# Mutating a nanobody against ribosomal protein uS17

The nanobody covered a surface of bacterial small ribosomal subunit protein uS17 built mostly from β-strands, together with a loop and the C-terminal tail. Hydrophobic side chains lay there among charged residues and accessible backbone groups. Every structure and outcome below was computed from models of the interface, not measured.

Target sequence: MNASKKKDSNSKIVTGVVVSNKMDKTAVVAIERLEQHALYKKRIRKTTKLSVHDPENSCNIGDIIAIRETRPISKCKSWALVEVLTKSKIVD

Starting nanobody (VHH): EVQLVESGGGVVQPGGSLRLSCVASRISVRDNIMAWYRQTPGNQRDWLATIMPLGLPVYADSVKGRFTVSRDNAKNTVYLQMNSLRPEDTALYYCRDYTEDYWGQGTLVTVSS

Numbering runs sequentially along each chain and follows no antibody scheme. At the start, the binder's CDR2 lay over the target's Val17, Ala30, Glu32 to Leu34 and Arg45 to Thr47. CDR3 reached the target's Gly62, Ile64, Thr86 and Lys87, while framework residues met its Ile61, Gly62 and Ser88 to Ile90. Each mutant was compared with the incumbent, meaning the best design up to that point.

## 1. G55E

The binder's Gly55, in CDR2, only grazed the target's Glu32 and Arg45. With glutamate there, the mutant was expected to be a weaker binder. No reliable pose emerged, so the cause is uncertain, but the loop may need glycine's backbone freedom or lack room for a side chain.

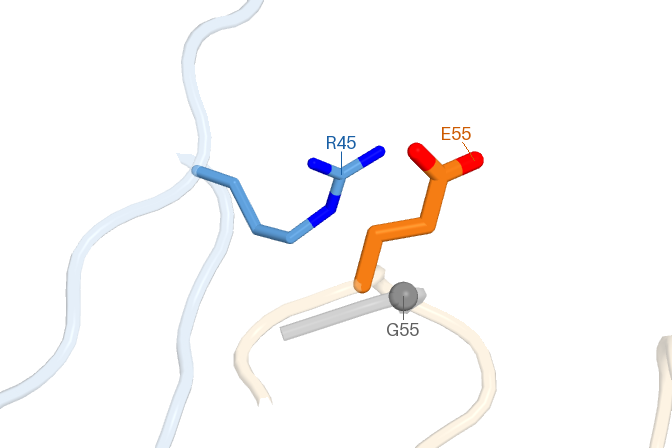
G55E laid onto the incumbent's pose near target Arg45, with the old residue gray, the new one orange and the target blue. Here and below, any dashes link polar atoms that lie close in one sampled model; the text counts only contacts that most of the models share.

## 2. L54R

Next door, the binder's Leu54 rested against the target's Glu32, Arg33, Leu34 and Arg45, and its backbone hydrogen-bonded to Glu32 and Arg45. Arginine was predicted to weaken binding, and the complex could not be modelled with confidence. A positive charge may be unwelcome beside two target arginines.

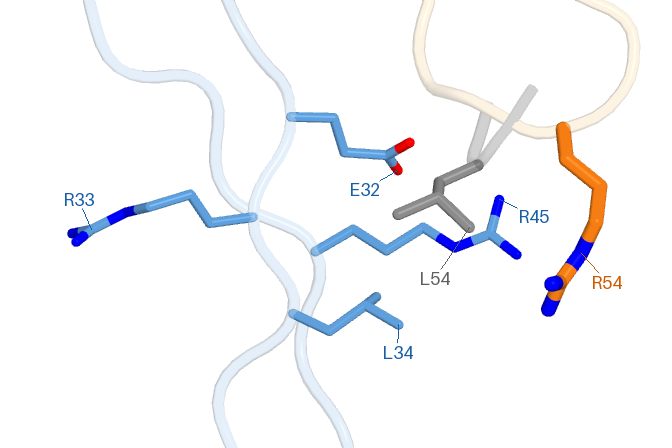
L54R with target Glu32, Arg33, Leu34 and Arg45.

## 3. L54Q

Glutamine, polar but uncharged, replaced the same leucine beside the target's Leu34. This too was expected to be a weaker binder, with no dependable pose. Charge alone therefore seemed not to explain the arginine result, and the loss of a nonpolar surface may have hurt both.

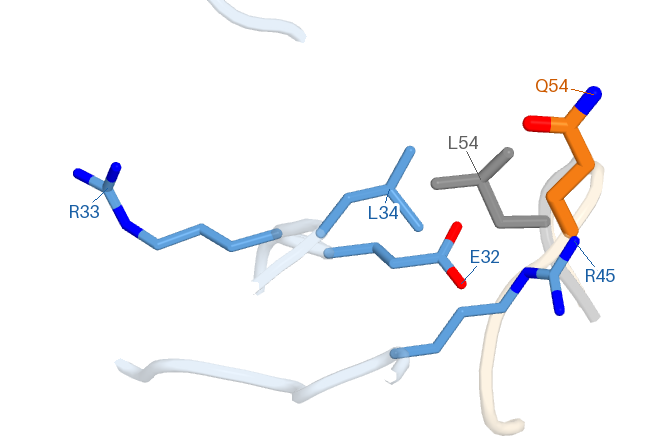
L54Q beside target Glu32, Arg33, Leu34 and Arg45.

## 4. T50F

The binder's Thr50, in CDR2, made only glancing contact with the target's Val17 and Ile64. Phenylalanine lowered the expected binding strength and left the pose uncertain. Although those neighbours are hydrophobic, the space between them may be too small for a ring.

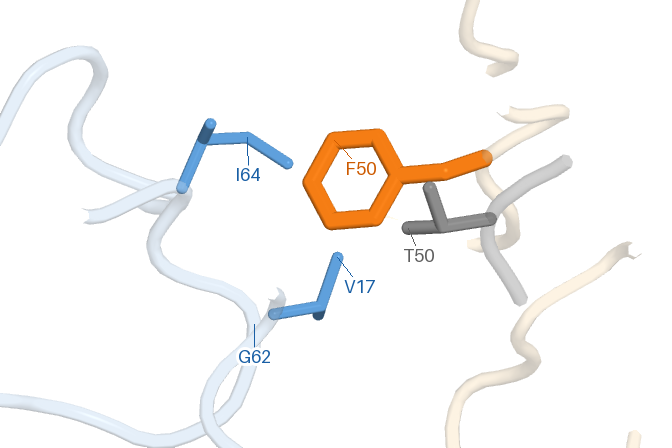
T50F near target Val17, Gly62 and Ile64.

## 5. G55W

Tryptophan took the place of the binder's Gly55, at the fringe of the target's Glu32 and Arg45. A weaker binder was predicted, without a trustworthy pose. As with glutamate, adding a side chain may have crowded or distorted the loop.

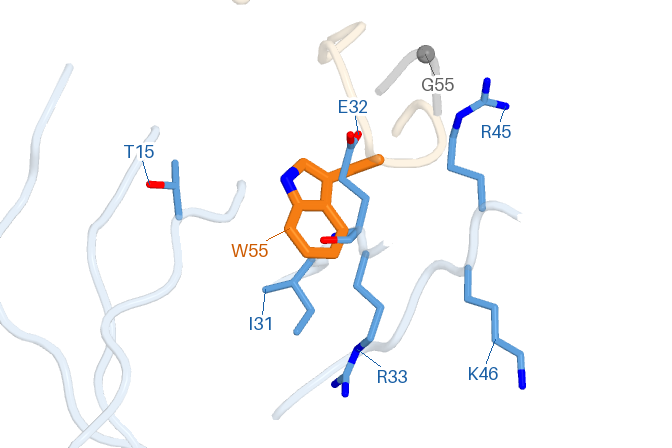
G55W laid onto the incumbent's pose among target residues including Glu32, Arg33, Arg45 and Lys46.

## 6. L54I

The binder's Leu54, lying against the target's Glu32 to Leu34 and Arg45, became its isomer isoleucine. Expected binding weakened, and no convincing placement was found. Hydrophobicity was evidently not enough, perhaps because branching at the β-carbon puts bulk too near the hydrogen-bonded backbone.

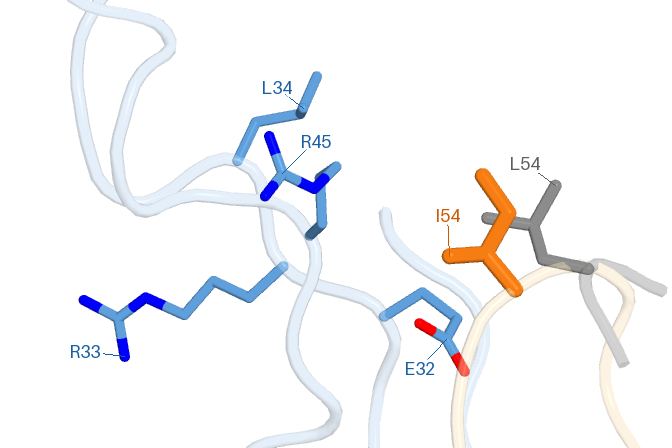
L54I with target Glu32, Arg33, Leu34 and Arg45.

## 7. L54Y

Tyrosine was tried in place of that leucine, facing the same target residues. The mutant was expected to bind more weakly than the starting design, which remained the incumbent. With no reliable pose, it was unclear whether the ring or its hydroxyl was responsible.

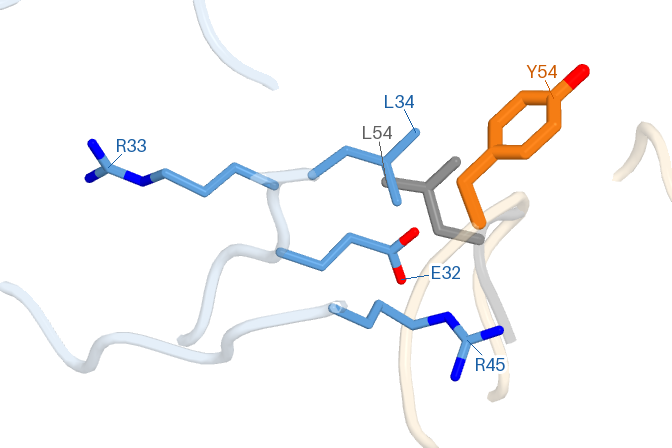
L54Y laid onto the incumbent's pose beside target Glu32, Arg33, Leu34 and Arg45.

## 8. N32H

The binder's Asn32, in CDR1, had no consistent contact with the target. With histidine there, the design was expected to be a much stronger binder, and it became the incumbent.

His32 made no steady contact either. Elsewhere, the binder's Tyr37, Trp47 and Met52 gained contacts with the target's Ile90, Ser88 and Val17, respectively. The binder's Lys64 no longer sat near the like-charged target Lys49, although its Tyr98 lost a backbone hydrogen bond to target Thr86. Histidine may have helped indirectly by adjusting how the loops sat, but the contacts do not establish how.

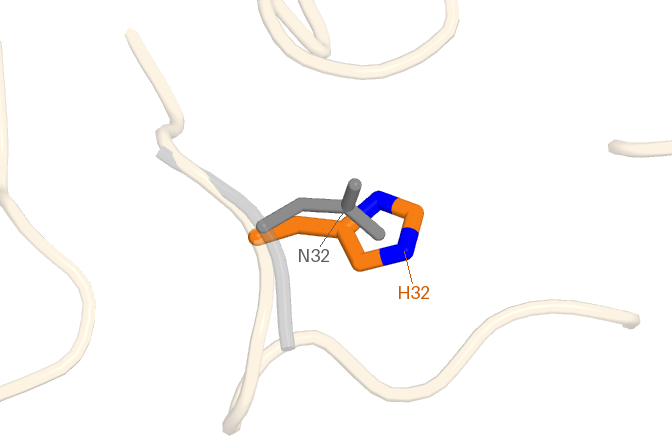
N32H, with no target residue close enough to be drawn.

## 9. L54F

With N32H in place, phenylalanine replaced the binder's Leu54, which still met the target's Glu32 to Leu34 and Arg45. A much weaker binder was predicted, and the pose became unreliable. The rigid ring may have been hard to seat in this version of the interface.

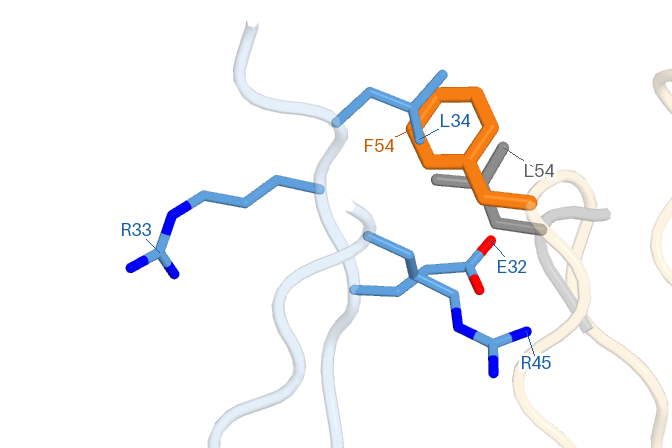
L54F with target Glu32, Arg33, Leu34 and Arg45.

## 10. P53G

The binder's Pro53, in CDR2, just brushed the target's Glu32. Changing it to glycine brought a large drop in expected binding strength.

Gly53 formed a backbone hydrogen bond to Glu32, and the binder's Met52 reached the target's Thr15 and Gly16. However, the binder's Tyr37, Trp47 and Leu56 lost their respective contacts with the target's Ile90, Ser88 and Ala30, and the two lysines drew close again. Proline's rigidity probably held CDR2 in a useful shape, which an extra hydrogen bond could not replace.

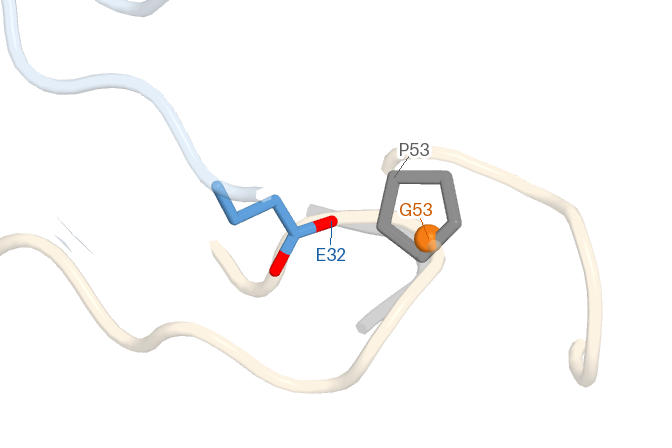
P53G beside target Glu32.

## 11. Y98R

In CDR3, the binder's Tyr98 hydrogen-bonded to the backbone of target Gly62 and leaned on Ile64 and Thr86. The arginine mutant was expected to be a stronger binder and took over as incumbent.

Arg98 hydrogen-bonded to the target backbone at Gly62, Thr86 and Lys87, as well as to the Thr86 side chain, and lay against Ile64 and Ser88. The binder's Arg96 gave up its own bond to Lys87. Arginine's long reach and multiple hydrogen-bond donors likely suited this cluster of backbone carbonyls.

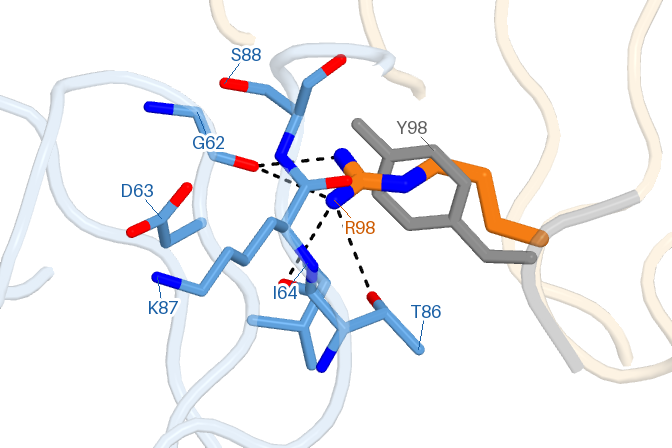
Y98R among target Gly62, Asp63, Ile64, Thr86, Lys87 and Ser88.

## 12. L54F

Phenylalanine again replaced the binder's Leu54 against the target's Glu32 to Leu34 and Arg45, now alongside N32H+Y98R. It was expected to give a weaker binder. This time the pose held, and Phe54 kept all of leucine's contacts, including the backbone hydrogen bonds, so the contacts do not explain the decline.

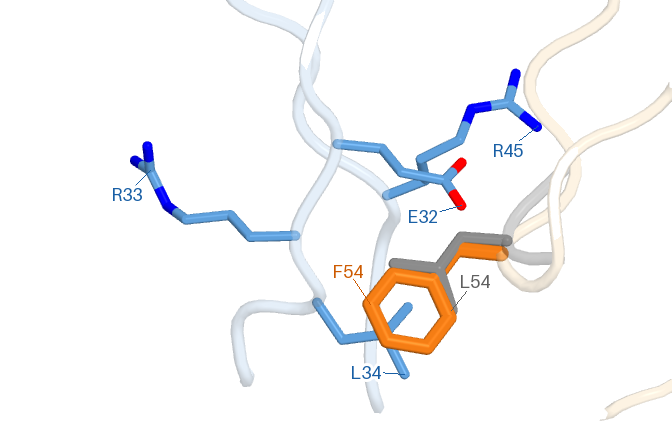
L54F beside target Glu32, Arg33, Leu34 and Arg45.

## 13. G55S

In the incumbent, the backbone of the binder's Gly55 hydrogen-bonded to the target's Glu32 and Arg45. Serine was predicted to make a far weaker binder, with no credible pose. Since small, acidic and aromatic replacements had all fared badly, the loop probably depended on a conformation or a close approach that glycine allows best.

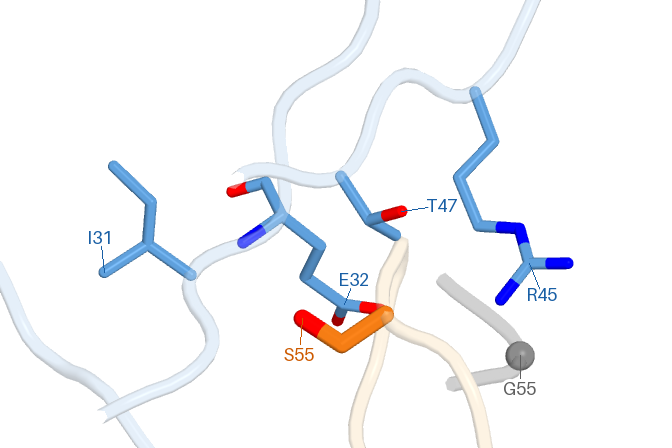
G55S laid onto the incumbent's pose near target Ile31, Glu32, Arg45 and Thr47.

## 14. L54V

Valine shortened the binder's Leu54 where it met the target's Glu32 to Leu34 and Arg45. Expected binding fell sharply, and the model gave no dependable pose. Valine shares isoleucine's β-branch and lacks leucine's reach, either of which could have spoiled the fit.

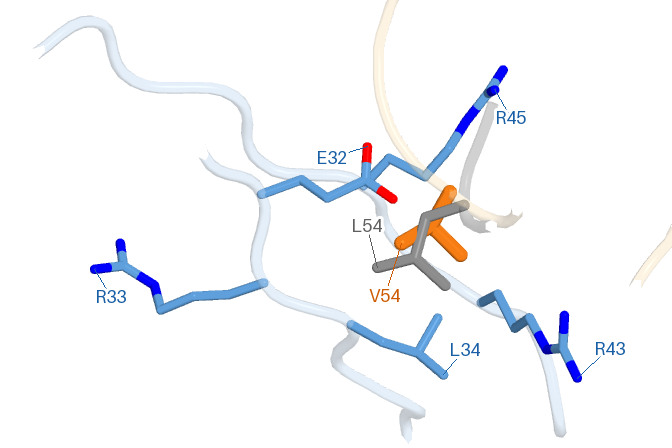
L54V with target Glu32, Arg33, Leu34, Arg43 and Arg45.

## 15. L56Y

The binder's Leu56, in CDR2, touched the target's Ala30 and Thr47 and made a backbone hydrogen bond to Glu32. Tyrosine was expected to yield a stronger binder, and this mutant became the incumbent.

Tyr56 preserved those interactions and also lay against the target's Val17, Val19 and Glu32. Its broad ring probably covered this largely nonpolar part of the sheet more fully than leucine could.

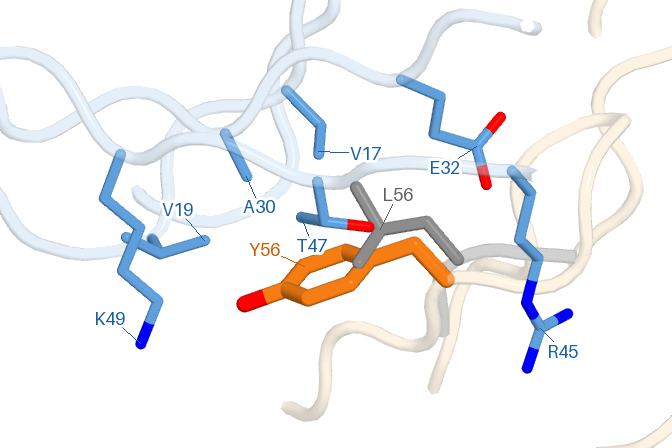
L56Y among target residues including Val17, Val19, Ala30, Glu32 and Thr47.

## 16. R98D

Aspartate replaced the binder's Arg98, which had bridged the target's Gly62, Thr86 and Lys87 through hydrogen bonds. The prediction was for a weaker binder.

Asp98 merely touched Thr86. The binder's Tyr37 lost its hold on target Ser88, and its Met52 exchanged contact with target Ile64 for Gly16. Unlike tyrosine or arginine, aspartate is short and cannot donate hydrogen bonds from its charged side chain, which likely made it a poor partner for carbonyls.

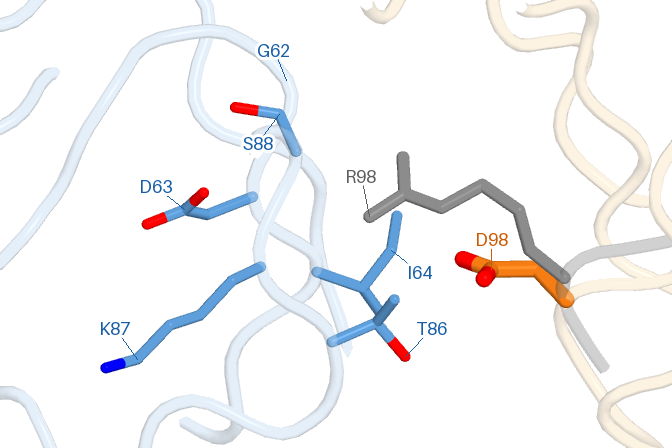
R98D among target Gly62, Asp63, Ile64, Thr86, Lys87 and Ser88.

## 17. L54F

In the N32H+L56Y+Y98R background, the binder's Leu54 retained its original contacts with the target's Glu32 to Leu34 and Arg45. Swapping in phenylalanine left expected binding about the same, and the incumbent stayed.

Phe54 touched the same residues and kept the backbone hydrogen bond to Glu32, though not the one to Arg45. The mutation's cost had faded across successive backgrounds, perhaps because better contacts elsewhere steadied the pose.

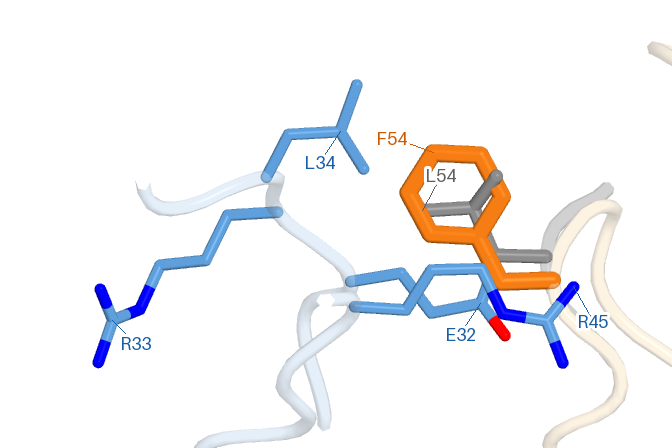
L54F against target Glu32, Arg33, Leu34 and Arg45.

## 18. Y56T

Threonine replaced the binder's Tyr56, whose ring spanned the target's Val17, Val19, Ala30, Glu32 and Thr47. This mutant was expected to be a weaker binder.

Thr56 kept the backbone bond to Glu32 and added side-chain hydrogen bonds to Glu32 and Thr47, while the binder's Gly55 gained a backbone bond to target Arg45. The ring's packing vanished, however, suggesting that covering this patch was worth more than the added polar contacts.

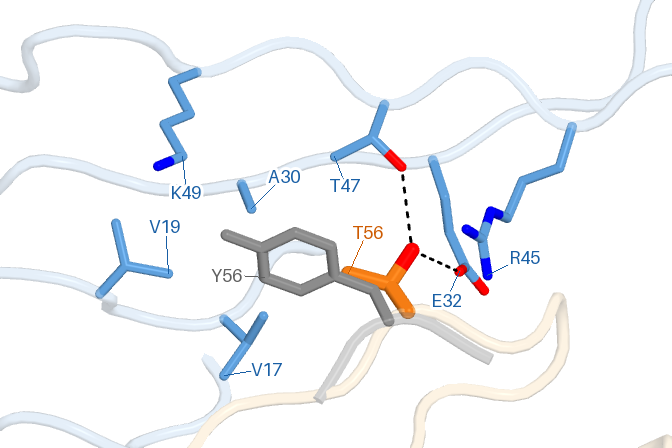
Y56T among target residues including Val17, Val19, Ala30, Glu32 and Thr47.

## 19. Y56F

Phenylalanine removed only the hydroxyl from the binder's Tyr56, over the same target patch. The mutant was expected to bind about as well as the incumbent, which was retained. Phe56 reproduced tyrosine's contacts, so the benefit appeared to come from the ring itself.

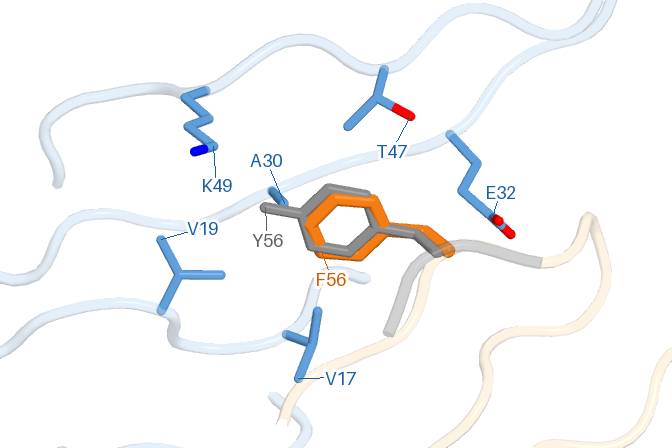
Y56F among target residues including Val17, Val19, Ala30, Glu32 and Thr47.

## The best design and what the target wants

The best design carried N32H+L56Y+Y98R. It had a confidently modelled interface and was expected to be a much stronger binder than the starting nanobody.

Final sequence: EVQLVESGGGVVQPGGSLRLSCVASRISVRDHIMAWYRQTPGNQRDWLATIMPLGYPVYADSVKGRFTVSRDNAKNTVYLQMNSLRPEDTALYYCRDRTEDYWGQGTLVTVSS

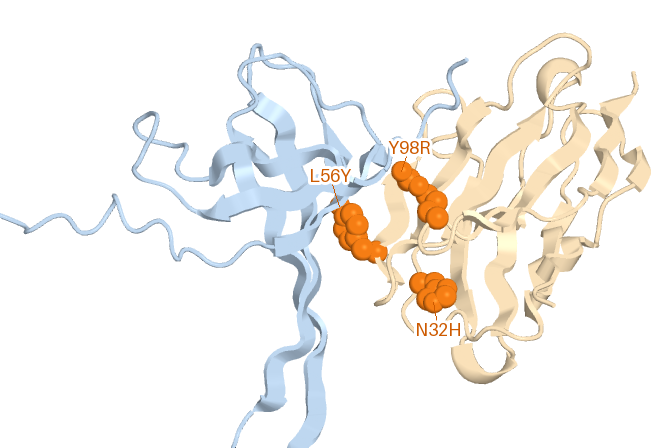
The whole final complex, with the target pale blue, the binder pale orange and the side chains that differ from the start shown as orange spheres.

The predictions favored an aromatic ring, tyrosine or phenylalanine, at binder position 56 to cover the target's Val17, Val19, Ala30 and Thr47. At binder position 98 they favored arginine, a long donor able to reach the target backbone at Gly62, Thr86 and Lys87. Histidine was preferred to asparagine at binder position 32, apparently for indirect reasons.

In CDR2, the models favored keeping Pro53, Leu54 and Gly55, the segment that lay along the target's Glu32 and Arg45. Phenylalanine matched leucine at 54 only with all three retained mutations present. The binder's Ile33, Tyr37, Trp47, Met52, Val58 and Trp103 supplied further packing, though none was varied.

The changes to avoid, by these predictions, were glycine at binder position 53, polar or β-branched residues at 54, any side chain at 55, a bulky ring at 50, a small polar residue at 56 and a short acidic one at 98. Extra hydrogen bonds were a poor trade when they came at the cost of packing or loop rigidity.